# Mutations in a minibinder against a Biomphalaria kinase domain

The target was a protein kinase domain-containing protein from the snail Biomphalaria. The modelled site lay in the N-terminal part of the sequence studied, where strands, loops and a helical segment presented hydrophobic side chains among polar and charged ones.

Target sequence: MASNQDSVFDQVIHTDVFTEFHLTEGPVLGTGTYGKVLLATSNEYPNAKMAVKMFYMHGPEAGEKGKKRNEEATKMFIKETKLMKRLKHANIMPLLSAVQTPSTLALFLPLCGRGNLRESIKHLTLDQQNKYIKQLCQAIKYLHQKYIVHCDIKLSNILLDDDSNLILSDFGLSRALPNPNVEIFQYFGTLLYRAPETYSDERVNPFKVDMYAYGITCWSILLKRRPARVNFVDIINADLNVPFVYKRMVTSLLVRDPVYRPTANKVLEMIEQM

Starting minibinder, 63 residues: MVKISFFLNGEEYSEDDLKEKVKNSGLFIQSLLLKNQAKKHIPNDEDKEFIGIDGLSVKFSFS

The starting binder laid its second helix across target Phe21, Tyr45, Ala48, Met50, Leu96 and Phe108, with polar contacts to Asp10, Gln11 and Glu20. Its first helix also reached target Tyr45. Each round mutated the best design so far, called the parent, and compared the variant with it. All structures and binding outcomes described here were predicted computationally, and none was measured.

## 1. Leu32Pro

Leu32Pro, in the binder's second helix, was predicted to destabilize the complex severely. The leucine had rested against target Tyr45, whereas the variant could not be placed reliably. Proline lacks the amide hydrogen needed for helical hydrogen bonding, so it probably distorted the main interface helix.

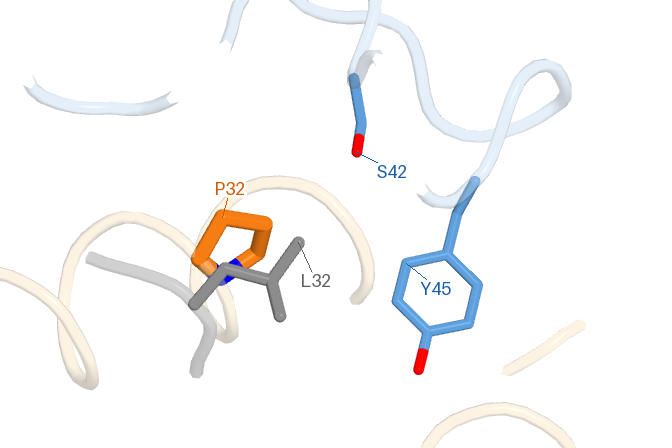
Leu32Pro overlaid on the parent's pose near target Ser42 and Tyr45, with the old side chain gray, the new one orange and target residues blue. The close-ups each come from a single predicted structure, whose polar contacts are dashed; a bond that most other predictions lack is treated as absent in the text.

## 2. Leu33Glu

Leu33Glu, at the next helical position, gave a large predicted loss. The leucine had contacted target Phe21 and Phe108 while its backbone hydrogen-bonded to Gln11. No dependable binding mode emerged with glutamate, plausibly because burying a charge among aromatic rings is costly.

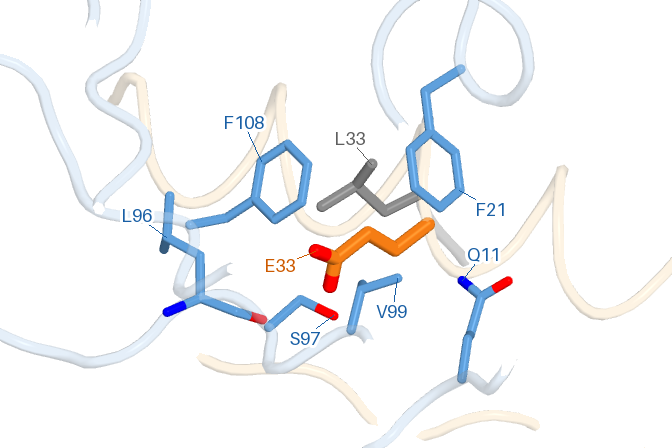
Leu33Glu overlaid on the parent's pose, near target Gln11, Phe21 and Phe108.

## 3. Phe28Tyr

With Phe28Tyr, early in the second helix, the design was expected to be a much stronger binder, and it became the parent. Tyrosine kept the ring's contacts with target Tyr45 and Ala48, reached Ser42 and hydrogen-bonded to Glu44, a suitable partner for its hydroxyl.

The binder also shifted. Its Lys23 met target Tyr45 and its Asn24 hydrogen-bonded to target Asn47, while its Glu15 and Asp16 released Tyr45. Binder Glu15 also left the like-charged target Glu44, so relief of repulsion may have contributed.

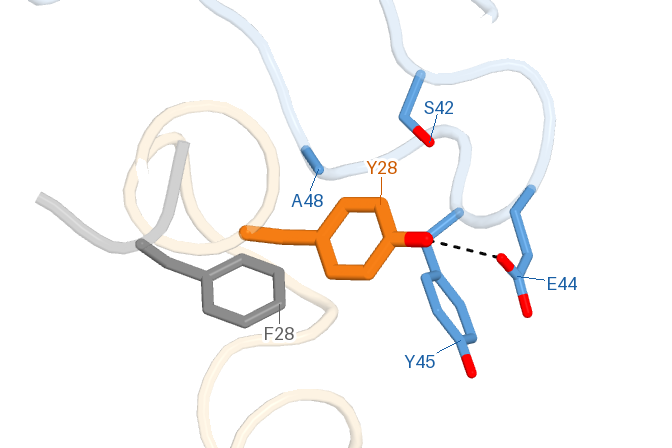
Phe28Tyr with target Ser42, Glu44, Tyr45 and Ala48.

## 4. Leu32His

Leu32His was predicted to be strongly deleterious. In the shifted parent, this helical leucine only grazed target Phe21, yet histidine left the binder without a reliable placement. So light a contact did not readily explain the size of the effect.

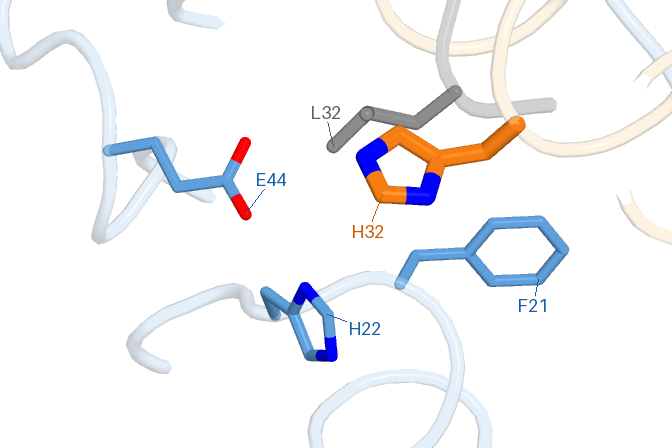
Leu32His with target Phe21, His22 and Glu44.

## 5. Asn24Tyr

A large predicted loss followed Asn24Tyr, in the loop before the second helix. The asparagine had lain against target Asn47 and hydrogen-bonded to it, while the variant's position was uncertain. A bulky ring probably could not reproduce this close pairing of small polar residues.

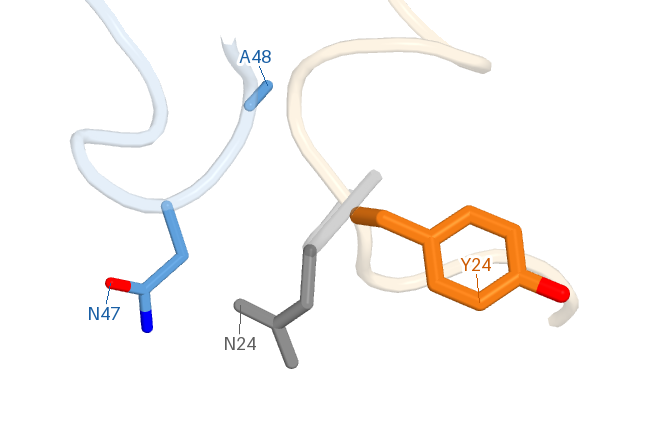
Asn24Tyr overlaid on the parent's pose beside target Asn47 and Ala48.

## 6. Lys40Gln and Asp45Lys

Together, Lys40Gln in the second helix and Asp45Lys in the following loop were predicted to stabilize the complex, and both were carried forward. Lysine 40 had only brushed target Val12, Ile13 and Glu20, whereas glutamine hydrogen-bonded to the Val12 backbone, a good match for an amide. Binder position 45 made no lasting target contact with either side chain. The new bond was a plausible cause, but the mutations were not tested separately.

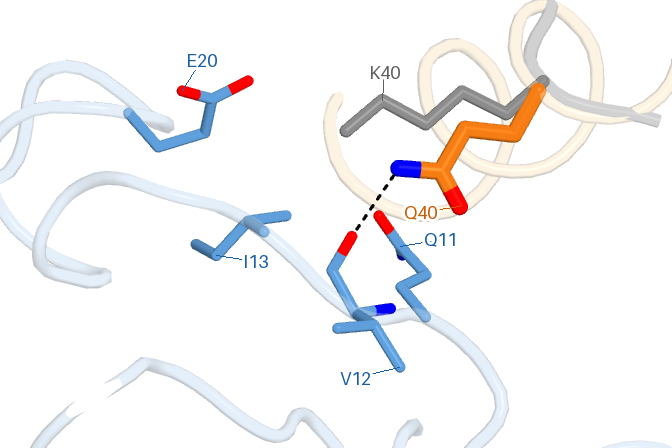
Lys40Gln with target Gln11, Val12, Ile13 and Glu20.

## 7. Asp17Glu

Asp17Glu, in the first helix, was predicted to be neutral and was not retained. The mutation lengthened the side chain while preserving its charge, and neither residue engaged the target consistently.

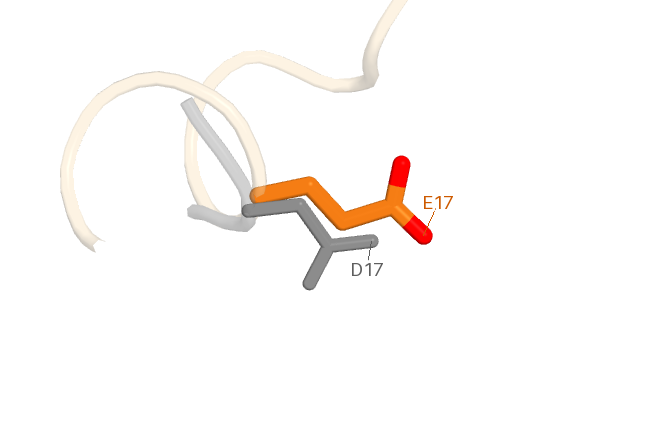
Asp17Glu, with no target residue near enough to draw.

## 8. Ile53Thr

Ile53Thr, in the second strand, left predicted binding about the same, and the parent was kept. Threonine touched target Pro94 and Leu96 just as isoleucine had. Both are beta-branched, which may have sufficed here despite the difference in polarity.

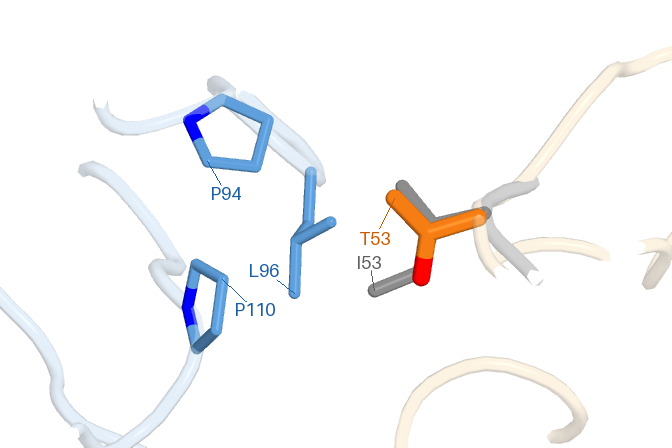
Ile53Thr with target Pro94, Leu96 and Pro110.

## 9. Asn36Arg

The Asn36Arg variant was expected to be a weaker binder. From the second helix, asparagine had hydrogen-bonded to target Gln11 and leaned on Phe21. Arginine spread over Gln11, Ile13, Glu20 and Phe21 and formed a salt bridge with Glu20, but lost the hydrogen bond. Broader contact by a long, flexible side chain apparently did not replace the compact amide's fit.

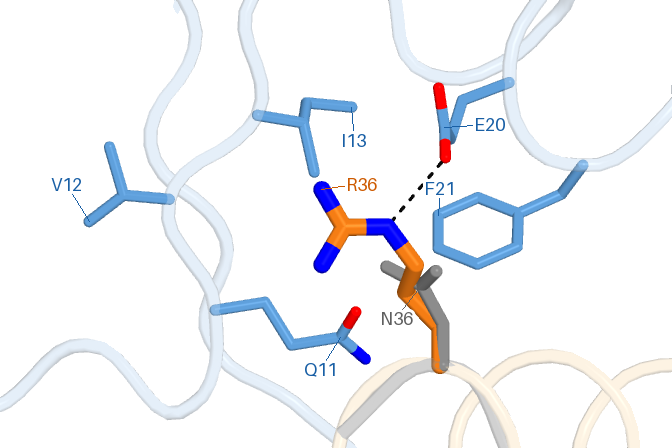
Asn36Arg with target Gln11, Ile13, Glu20 and Phe21.

## 10. Asp17Glu and Asn44Lys

Combining Asp17Glu with Asn44Lys, at the end of the second helix, produced no appreciable predicted change, and neither was kept. Both binder positions lacked stable target contacts before and after mutation, consistent with this tolerance.

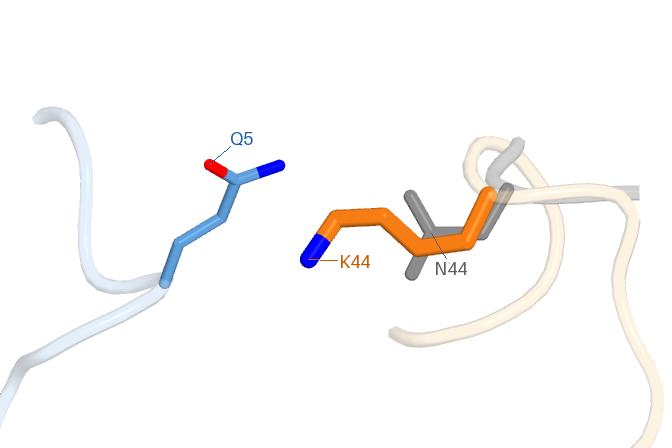
Asn44Lys with target Gln5.

## 11. Phe60Val

Phe60Val, in the third strand, was predicted to be beneficial and entered the parent. Neither side chain made a persistent contact with the target, so the interface did not explain the gain. The smaller, strand-favoring valine may have suited the binder's own fold.

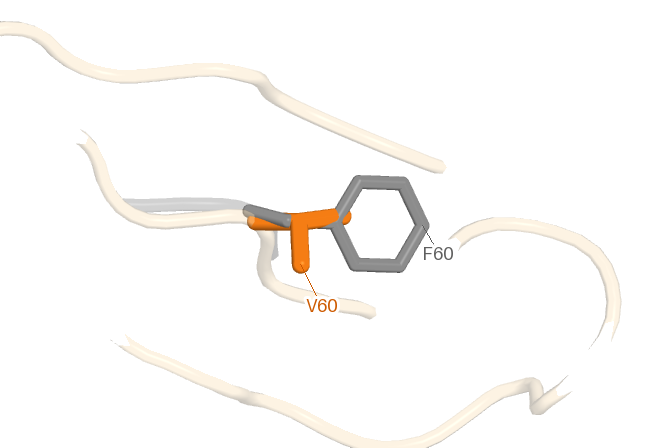
Phe60Val, with no target residue close enough to show.

## 12. Tyr28Trp

Tyr28Trp was predicted to destabilize the complex greatly. Tryptophan still met target Tyr45 and Ala48, but hydrogen-bonded to Ser42 instead of Glu44, and binder Asn24 lost its bond to target Asn47. The larger ring seemed to disturb the polar contacts along this target loop.

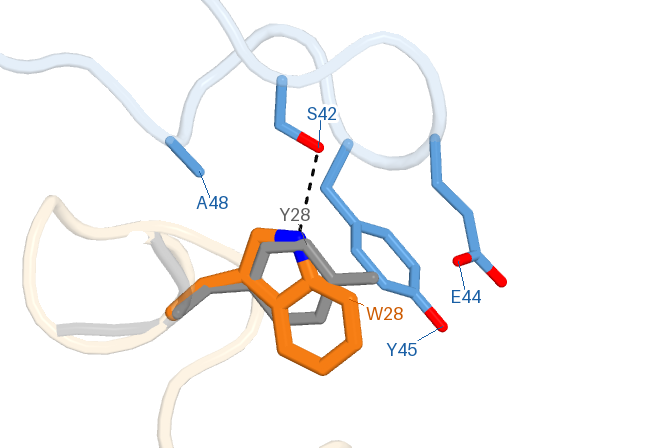
Tyr28Trp with target Ser42, Glu44, Tyr45 and Ala48.

## 13. Tyr28Phe and Gln40Tyr

The pair Tyr28Phe and Gln40Tyr gave a predicted loss. Phenylalanine preserved the packing against target Ser42, Glu44, Tyr45 and Ala48 but had no hydroxyl for Glu44. Tyrosine at position 40 gave up the bond to the target Val12 backbone and only skimmed Gln11, Val12 and Ile13. Binder Asn36 gained packing against Gln11. Either missing hydrogen bond, or both, could have caused the decline.

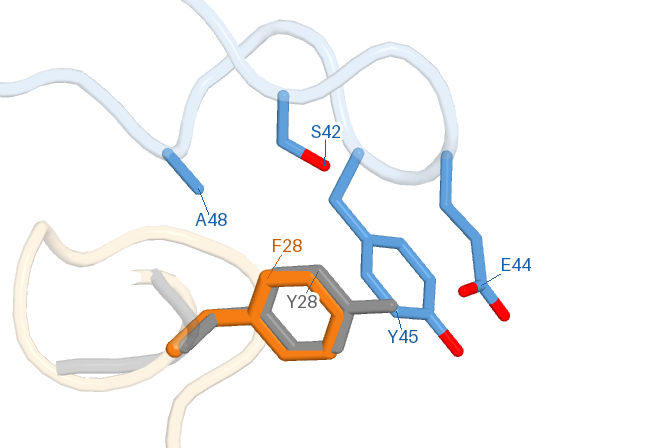
Tyr28Phe with target Ser42, Glu44, Tyr45 and Ala48.

## 14. Gly26Ile and Leu32Lys

Gly26Ile and Leu32Lys, both in the second helix, were jointly predicted to be deleterious. Where glycine had scarcely reached the target, isoleucine contacted Met50, Leu96 and Pro110. Lysine stayed against target Phe21 and added a bond to its backbone. However, binder Asn24 lost its hydrogen bond to target Asn47, and binder Ile53 left target Pro94. The local additions may have compromised the wider fit, though neither mutation could be singled out.

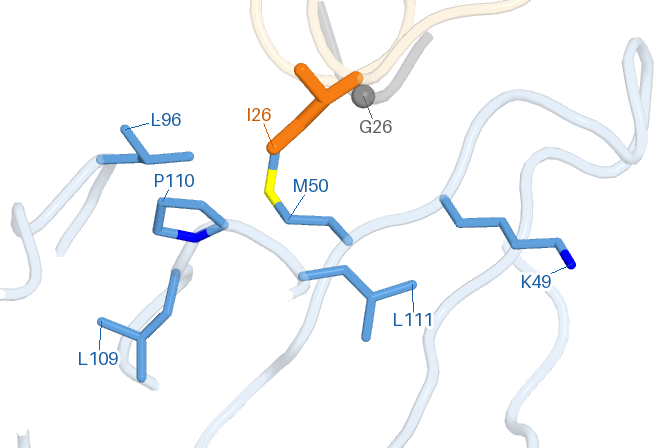
Gly26Ile with target Lys49, Met50, Leu96 and Pro110.

## 15. Leu33Val

Leu33Val was expected to make a far weaker binder. Valine retained target Phe21 and Ser97 but lost Met50, Phe108 and the backbone bond to Gln11. Elsewhere, binder Asn24 left target Asn47, and Tyr28 switched its hydrogen bond from target Glu44 to Ser42. Binder Lys19 met target Tyr45, while binder Asp16 approached the like-charged Glu44. The shorter side chain probably underfilled the hydrophobic patch and unsettled the helix.

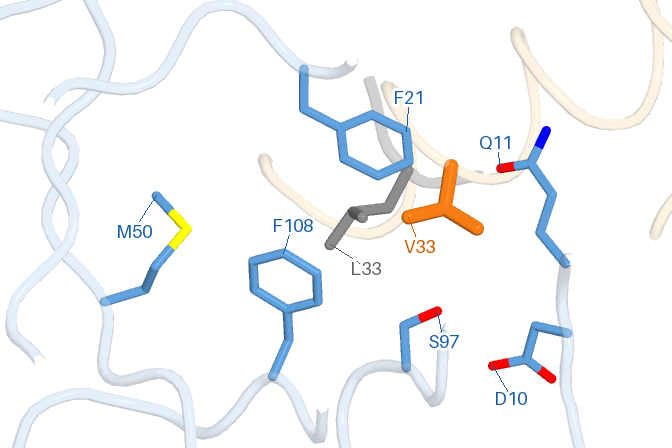
Leu33Val with target Gln11, Phe21, Met50, Ser97 and Phe108.

## 16. Tyr28Met and Gln40Val

Introducing Tyr28Met with Gln40Val caused a large predicted loss. The parent's residues had hydrogen-bonded to target Glu44 and the Val12 backbone, and the variant had no well-defined binding mode. Removing an aromatic ring and polar anchors toward both ends of the helix was a likely cause, although each mutation's share was unknown.

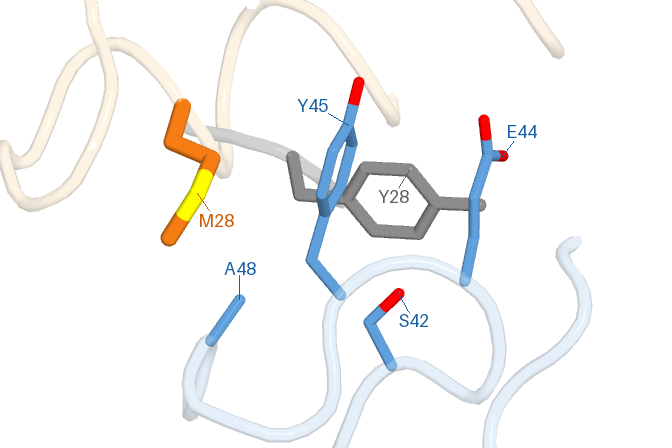
Tyr28Met with target Ser42, Glu44, Tyr45 and Ala48.

## 17. Gln30Tyr

Gln30Tyr, in the second helix, was predicted to be neutral, so the parent stood. Both side chains lay against target Leu96, and the ring found no additional partner, suggesting that this contact could be supplied by quite different residues.

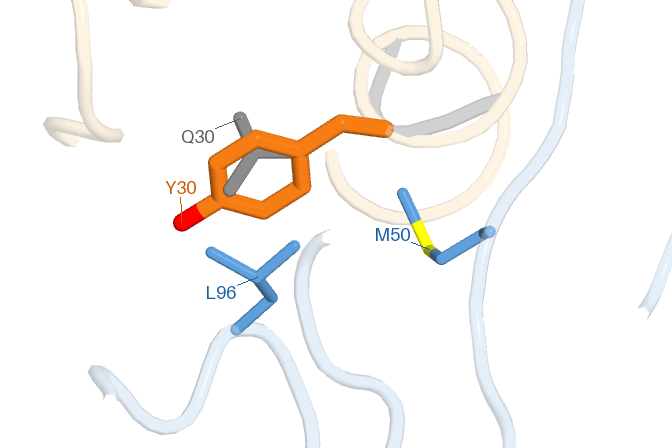
Gln30Tyr with target Met50 and Leu96.

## 18. Asn36Leu

Asn36Leu was predicted to be highly deleterious. The hydrogen bond to target Gln11 and the contact with Phe21 disappeared, and the binder adopted a different pose in which leucine only grazed target Ala48 and Lys49. Since leucine is close to asparagine in size, this result and the arginine variant together suggested a need for a compact polar group.

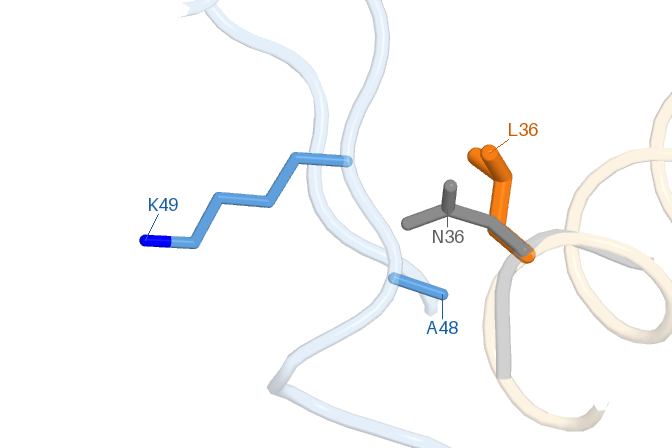
Asn36Leu near target Ala48 and Lys49, with the parent overlaid on the new pose.

## The final design and the target's preferences

The best design overall came from round 11 and carried Phe28Tyr, Lys40Gln, Asp45Lys and Phe60Val. It was expected to be a much stronger binder than the start, and its interface was modelled with confidence.

Final sequence: MVKISFFLNGEEYSEDDLKEKVKNSGLYIQSLLLKNQAKQHIPNKEDKEFIGIDGLSVKVSFS

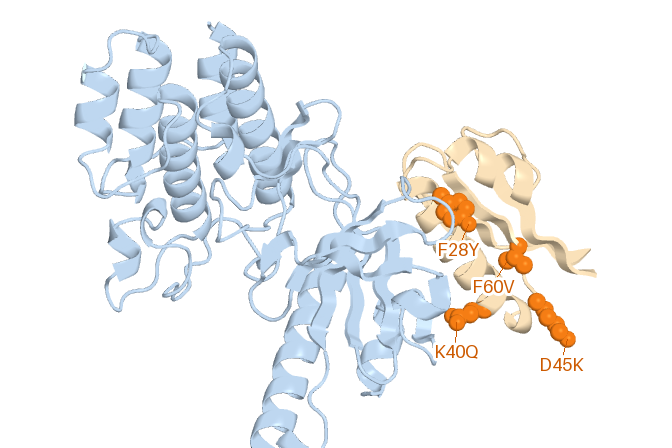
The final complex, with the target pale blue, the binder pale orange and side chains differing from the start as orange spheres.

The predictions favored an intact helix with a hydrophobic center. Binder Leu33 covered target Phe21, Met50 and Phe108, supported by Leu32 on Phe21 and by Ile29, which was never varied, on target Leu23 and Ala48 to Met50. Around that center they favored well-fitted polar groups: tyrosine at 28 for target Glu44 and Tyr45, asparagine at 24 for Asn47, asparagine at 36 for Gln11, and probably glutamine at 40 for the Val12 backbone, although that position changed only in pairs. Valine was preferred to phenylalanine at 60, outside the interface, while binder positions 17, 30, 44 and 53 tolerated the substitutions tried.

The predictions argued against proline or histidine at 32, an acidic or shorter side chain at 33, larger rings at 24 or 28, and arginine or leucine at 36. Variants that added contacts while giving up the hydrogen bonds to target Gln11 or Asn47 were also predicted to bind more weakly.